Interviewer: The starting design is a 63-residue minibinder against a leucine-rich repeat protein from Brachyspira. How does it sit?

Target: MTDNDFHKLIKWAENNQAYNISSMTKKQIISAKELNLSTLDINRIPIEIFKLTNIEKLYLSFNYIEKIPKQIKNLKKLKVLDISANNIKVIPKEIFDLEMLEYLNISNNYIDKIDNDIESL

Starting design: MTLFEKYEELREKHRETRSKFRKSGDQKLFEEAEKIAEEIRNIYNELAKVDPRFRQNIIKLKK

A model of the two together, with the target as the first chain:
Amino acid sequence: MTDNDFHKLIKWAENNQAYNISSMTKKQIISAKELNLSTLDINRIPIEIFKLTNIEKLYLSFNYIEKIPKQIKNLKKLKVLDISANNIKVIPKEIFDLEMLEYLNISNNYIDKIDNDIESL
Amino acid sequence: MTLFEKYEELREKHRETRSKFRKSGDQKLFEEAEKIAEEIRNIYNELAKVDPRFRQNIIKLKK
């Protein structure tokens, strides 16, 4: 994560009242294992999140997120992803590249093809 | 008003209240939005018991 990426993420966090993030130093954010972005009324995940490769738990519930970017594959240590109560229509195939993923909550979205995704796991 | 209609109304009220907070900086609006978020979570849990649209879809992945 570059200094420019860090400053973009902090500015985004300030603009969206994600005060748990905007209060972090660069060292803290790079080493973070858990990030909570729930209930922020956001419609997209800032791409800089996917440069935080130490994340093990990512909470995104109760937002208006429409897609999970393919960069989700960069979070190779991810064990828990909760994106419930959003506007997701499709689970990207890159989710299945996350070899450490143990828990995926996609409840209350607009997904209609989950059984096929389960078969591939 | 149905439980589902109440849920949708609270989600919209939450967005509106947060928008007002962003414009004014009024801390009472931030606190109100946090209360609405708690109400949303409570209704969501009730809907999960009775409304098929809200059934849990939690996948435990094989290693």
């Amino acid at each position: 994560m570059t200094d420019n990426d860090f400053h973009k993420l902090i500015k985004w966090a300030e603009n969206n009242q994600a005060y748990n993030i905007s209060s972090m130093t660069k060292k803290q954010i790079i080493s973070a294992k858990e990030l909570n972005l729930s209930t922020l009324d956001i419609n997209r995940i800032p791409i800089e999140i996917f440069k935080l490769t130490n994340i093990e738990k990512l909470y995104l519930s109760f937002n208006y997120i429409e897609k999970i970017p393919k960069q989700i594959k960069n979070l190779k240590k991810l064990k828990v992803l909760d994106i419930s109560a959003n506007n997701i229509k499709v689970i990207p195939k890159e989710i299945f590249d996350l070899e450490m993923l143990e828990y995926l909550n996609i409840s209350n979205n607009y997904i209609d093809k989950i059984d096929n995704d389960i078969e591939s796991l | 008003m149905t439980l589902f209609e109440k849920y949708e109304e609270l989600r919209e009220k939450h967005r509106e209240t947060r928008s007002k907070f962003r414009k004014s900086g009024d801390q009472k609006l931030f606190e109100e939005a946090e209360k609405i978020a708690e109400e949303i979570r409570n209704i969501y849990n009730e809907l999960a018991k009775v409304d098929p649209r809200f059934r849990q879809n939690i996948i435990k992945l094989k290693k």

Designer: Its first helix lies against the target's Q17, T39 to D41 and F62 to Y64, while its second covers the target's F62. Its tail forms a short strand that pairs with the target's backbone between E102 and I106. All structures and outcomes here are computed predictions, not measurements.

Interviewer: What does Y7->M/R15->E do in the first helix?

Designer: The modelled interface deteriorates, and no reliable pose emerges. Y7 hydrogen-bonded to the target's N108, and R15 lay against its D41 and Y64. Methionine lacks the hydroxyl, and glutamate may repel D41, but this step cannot separate the two. The starting design remains the parent sequence.

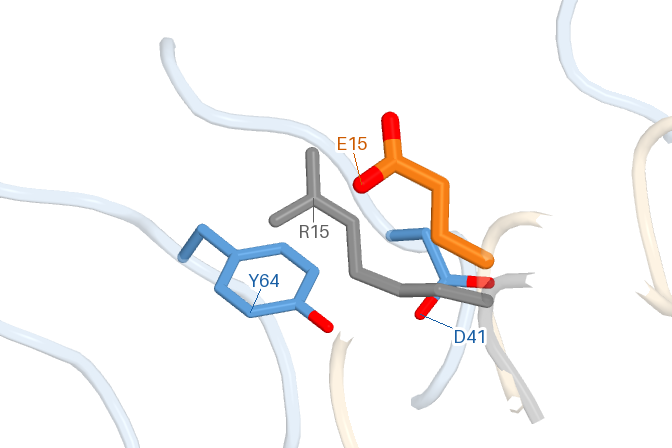
R15->E beside the target's D41 and Y64, with the old side chain gray, the new one orange and target residues blue. These views use one predicted model apiece and draw its polar contacts as dashes; the text follows the consensus of the predictions, so the two can differ.

Interviewer: And K62->V, in the tail?

Designer: The modelled interface is essentially unchanged, so K62 stays. Neither lysine nor valine holds a steady contact there, although the binder's N57 stops resting against the target's S107.

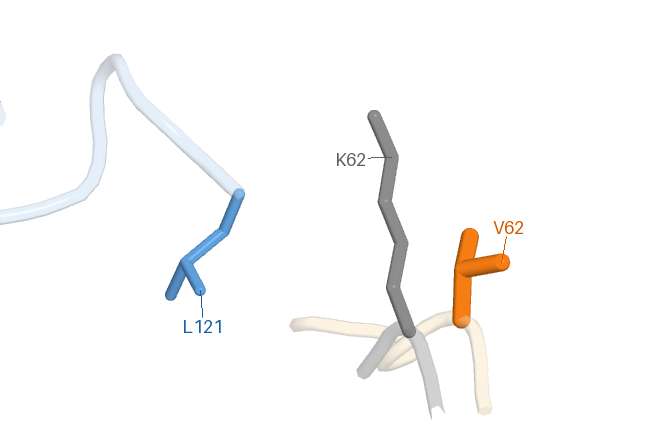
K62->V with the target's L121.

Interviewer: What about R11->A, back in the first helix?

Designer: The modelled interface deteriorates, leaving the placement uncertain. R11 lay across the target's F62 and Y64 and hydrogen-bonded to the backbone of N63 and A85. Alanine has neither the reach nor the polar tip, so it probably removes an anchor. R11 stays.

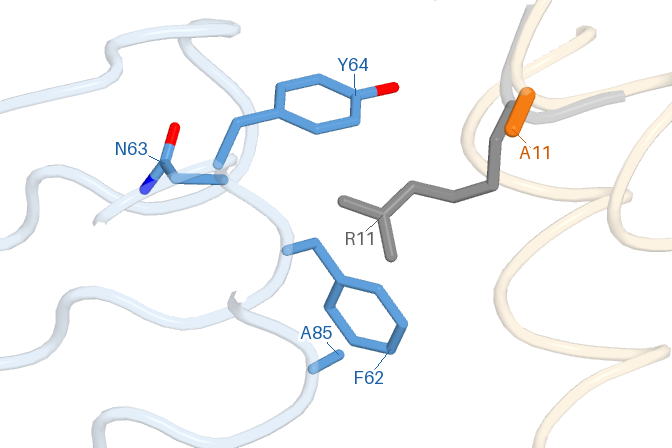
R11->A laid onto the earlier pose, with the target's F62, N63, Y64 and A85.

Interviewer: How does L61->I fare in the tail?

Designer: It leaves the modelled interface about level and is not kept. Isoleucine still meets the target's L101, though it loses leucine's packing and backbone hydrogen bond with E102.

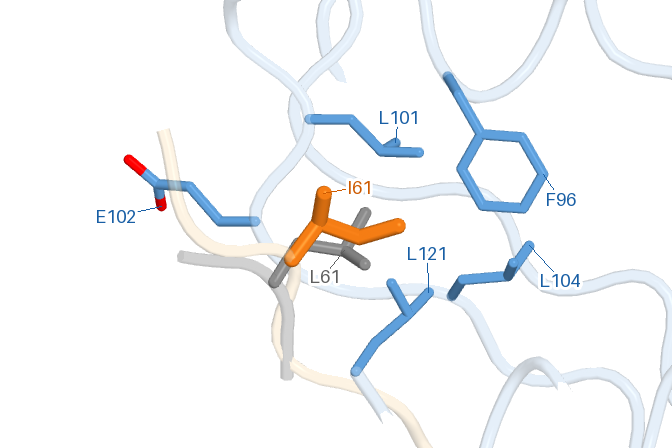
L61->I among the target's F96, L101, E102, L104 and L121.

Interviewer: And K63->R, at the binder's C-terminus?

Designer: The modelled interface improves, making this the parent sequence. The contacts don't explain why: lysine touched the target's E102, arginine finds no steady partner at this stage, and the binder's I59 loses touch with the target's I106.

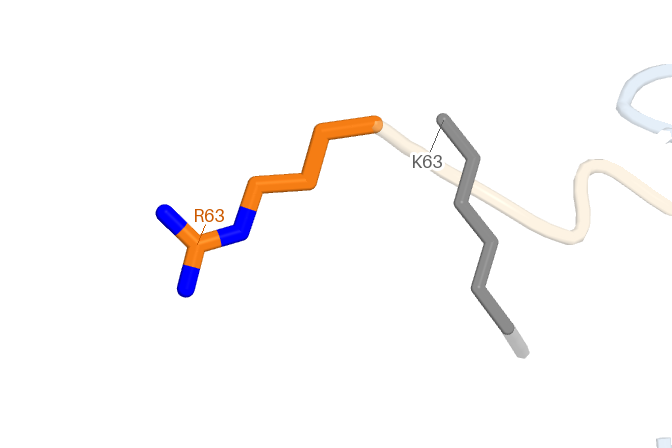
K63->R with the old binder laid onto the new pose and no target residue close enough to draw.

Interviewer: What happens with I40->V in the second helix?

Designer: The modelled interface deteriorates, so I40 stays. Valine still touches the target's F62, but being a carbon smaller, it may support the helices less snugly. The binder's H14 and R18 lose their bonds to the target's D41, while its R22 trades a hydrogen bond to Q17 for a salt bridge with D41.

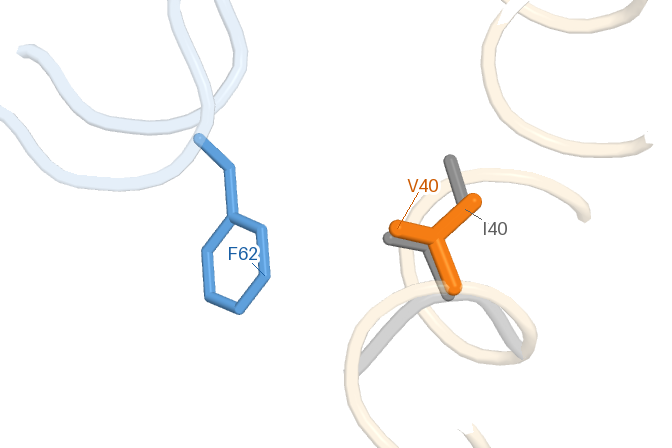
I40->V against the target's F62.

Interviewer: What about N57->G, just before the strand?

Designer: Here the modelled interface improves, and G57 joins the parent sequence. Asparagine touched the target's I106 and S107, whereas glycine keeps only the backbone hydrogen bond to I106. However, the binder's Y7 now reaches the target's F62, and its Y44 bonds to S107. Glycine's flexibility may let the helices and strand settle together.

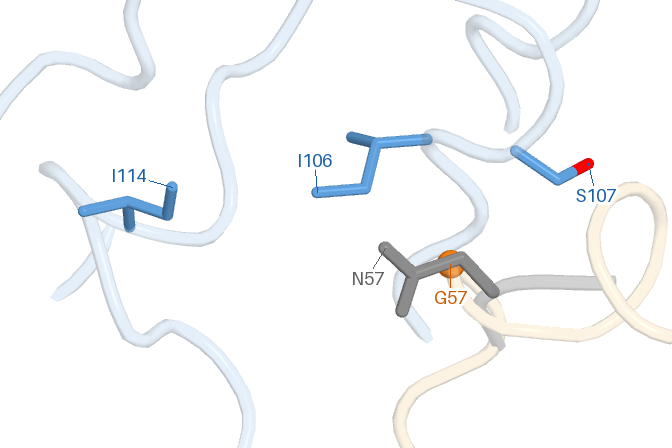
N57->G near the target's I106, S107 and I114.

Interviewer: And R11->M/G57->T together?

Designer: The modelled interface deteriorates sharply, with no dependable pose, and both are dropped. Methionine cannot make arginine's side-chain hydrogen bonds to the target's backbone, and branched threonine may strain the loop beside the target's I106. Either could be responsible.

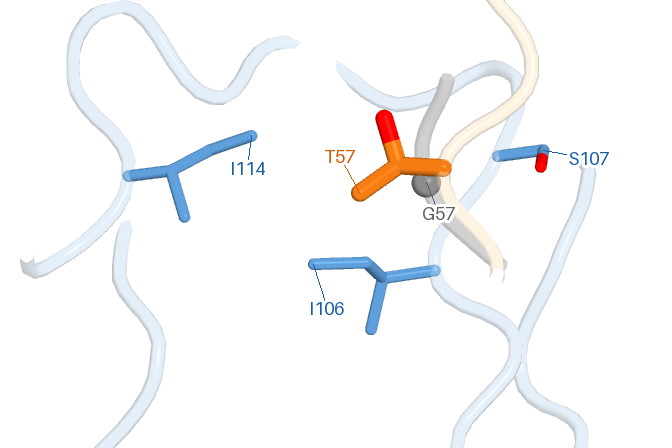
G57->T near the target's I106, S107 and I114.

Interviewer: What comes of Q56->D/I58->E, in the loop and strand?

Designer: The modelled interface improves, and both enter the parent sequence. E58 keeps isoleucine's packing against the target's Y103 and N105, adding a hydrogen bond to Y103. The backbones of E58 and G57 now bond to the target's S107, which the binder's Y44 releases. D56 only grazes S107, where glutamine had no steady contact. Glutamate seems suited to these polar neighbours, but the credit cannot be divided.

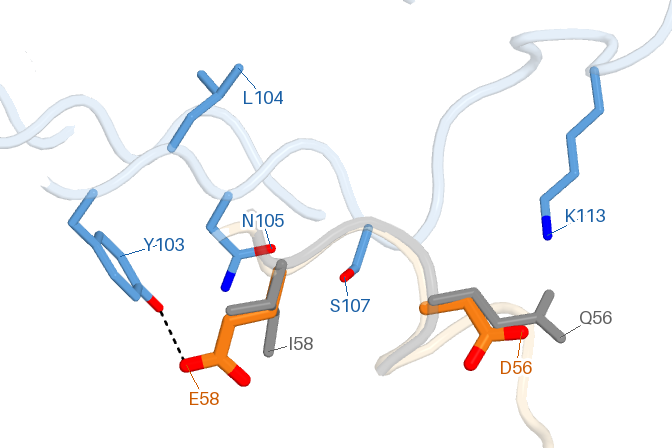
Q56->D/I58->E with the target's Y103, L104, N105, S107 and K113.

Interviewer: How about F21->L in the first helix?

Designer: With leucine the modelled interface improves, so it is carried forward. Both side chains rest on the target's Q17, but the nearby arginines rearrange. The binder's R15 takes over from R18 in the salt bridge to the target's D41, and R22 gains a hydrogen bond to N16. The binder's H14 loses its bond to D41, and R18 its bond to Q17. A smaller side chain may let the helix seat better.

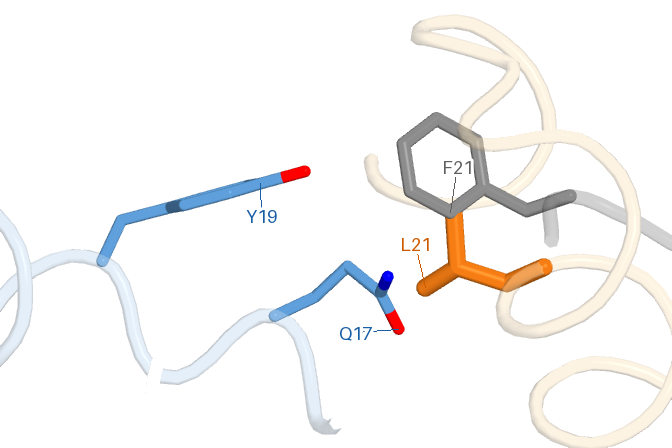
F21->L beside the target's Q17 and Y19.

Interviewer: And I43->T/L61->I, in the second helix and tail?

Designer: The modelled interface holds steady, and neither is kept. Binder position 43 has no lasting contact either way. I61 matches leucine, touching the target's L101, E102 and L121 and keeping the backbone bond to E102.

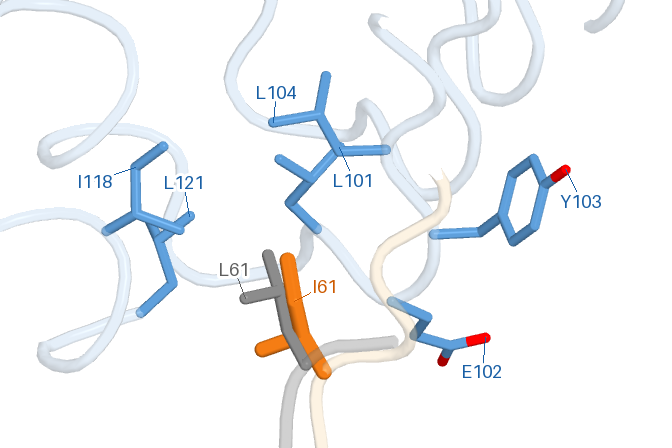
L61->I with the target's L101, E102, Y103, L104, I118 and L121.

Interviewer: What does L21->Y/L61->K do?

Designer: The modelled interface deteriorates greatly, so both leucines stay. Tyrosine still meets the target's Q17, but the binder's R15 loses its salt bridge to D41, and R22 its bonds to N16 and the D41 backbone. K61 keeps the target's E102 and L121 but loses L101. A charge probably suits that greasy patch poorly, though this step alone cannot apportion the loss.

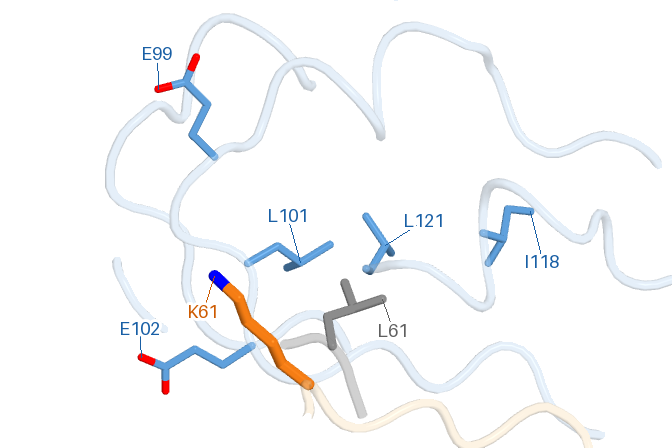
L61->K with the target's E99, L101, E102, I118 and L121.

Interviewer: What about R41->S in the second helix?

Designer: The modelled interface deteriorates, and R41 is retained. Arginine lay against the target's F62, which serine hardly reaches. The long side chain probably matters as cover for that ring.

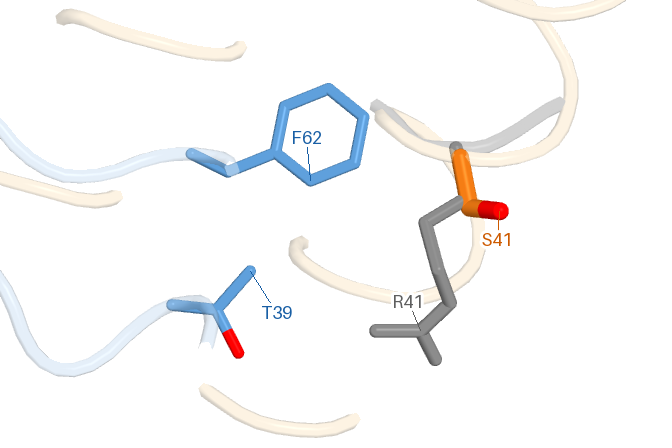
R41->S near the target's T39 and F62.

Interviewer: And L21->Y on its own?

Designer: The modelled interface deteriorates, though less than with K61 alongside, suggesting lysine carried its own cost. Tyrosine keeps the target's Q17 and adds a hydrogen bond to its Y19. Yet the salt bridge to D41 reverts from the binder's R15 to R18, much as with phenylalanine, and R11 loses its backbone bond to the target's Y64. An aromatic ring seems to favor a poorer seating, so L21 stays.

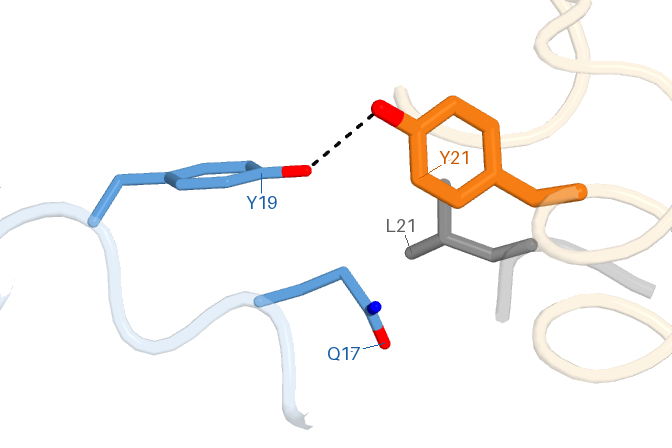
L21->Y beside the target's Q17 and Y19.

Interviewer: How does L61->I alone behave in this parent sequence?

Designer: There is no real change in the modelled interface, and leucine remains. Both make the same contacts with the target's L101, E102 and L121, so the patch appears to accept either hydrophobic shape.

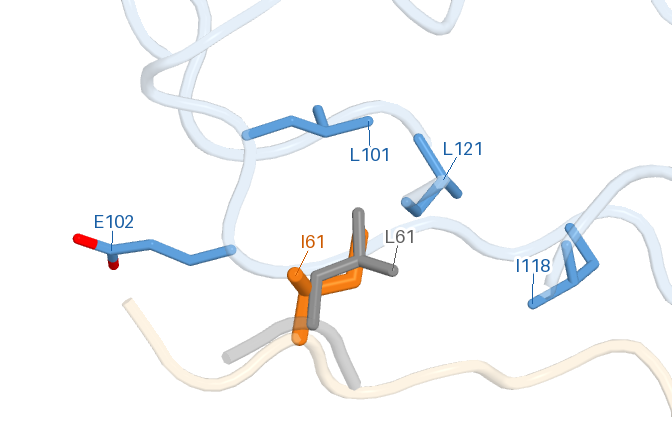
L61->I with the target's L101, E102, I118 and L121.

Interviewer: And K62->S, next door?

Designer: The modelled interface stays much the same, so the substitution is not adopted. Lysine only brushed the target's L121, and serine has no steady partner, suggesting this side chain contributes little.

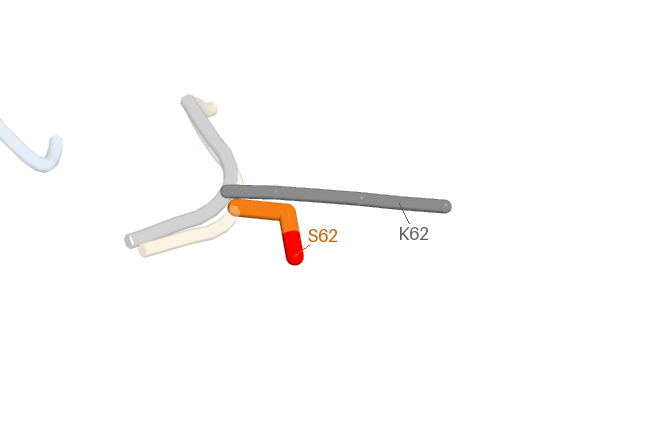
K62->S, with no target residue close enough to draw.

Interviewer: What about S19->K in the first helix?

Designer: The modelled interface neither improves nor deteriorates appreciably, and S19 stays. Serine had no steady contact, and lysine just skims the target's D41, which the binder's arginines already engage.

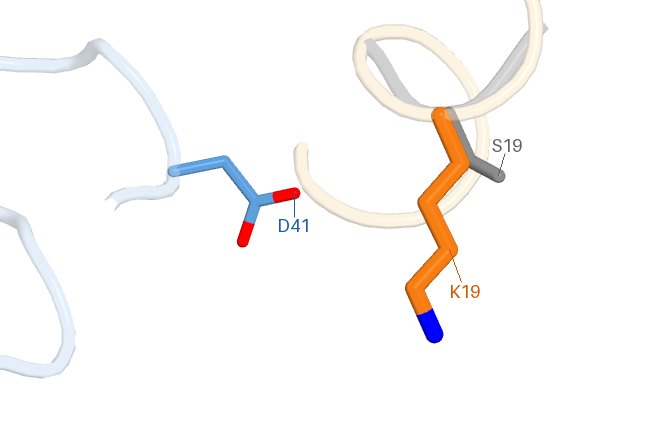
S19->K near the target's D41.

Interviewer: Which design comes out best overall?

Designer: The one carrying F21->L/Q56->D/N57->G/I58->E/K63->R. Its modelled interface improves greatly over the start and is confidently predicted. In this complex, R63 hydrogen-bonds to the backbone of the target's L98 and L101 and rests against E99.

Final design: MTLFEKYEELREKHRETRSKLRKSGDQKLFEEAEKIAEEIRNIYNELAKVDPRFRDGEIKLKR

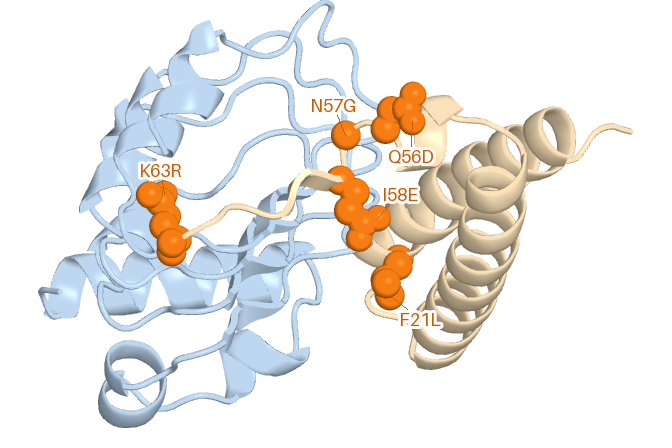
The whole final complex, with the target pale blue, the binder pale orange and side chains that differ from the start as orange spheres.

Interviewer: So what does this target want from a binder?

Designer: The predictions favor long side chains around the target's F62 and Y64: the binder's R11, which also bonds to the target's backbone, along with I40, R41 and Y44. Near the target's D41 they favor the binder's arginines at 15, 18 and 22, with leucine at 21 against the target's Q17.

In the binder's tail, they favor glycine at 57, backbone pairing through 59 and 61, leucine or isoleucine at 61, and arginine at 63. D56 and E58 are favored as a pair, with E58 bonding to the target's Y103. Binder positions 19, 43 and 62 tolerate the substitutions tried.

They argue against shortening the binder's R11, I40 or R41, and against an aromatic ring at 21. Lysine at 61 also looks unfavorable, as do glutamate at 15 and threonine at 57, though each appears only alongside another substitution.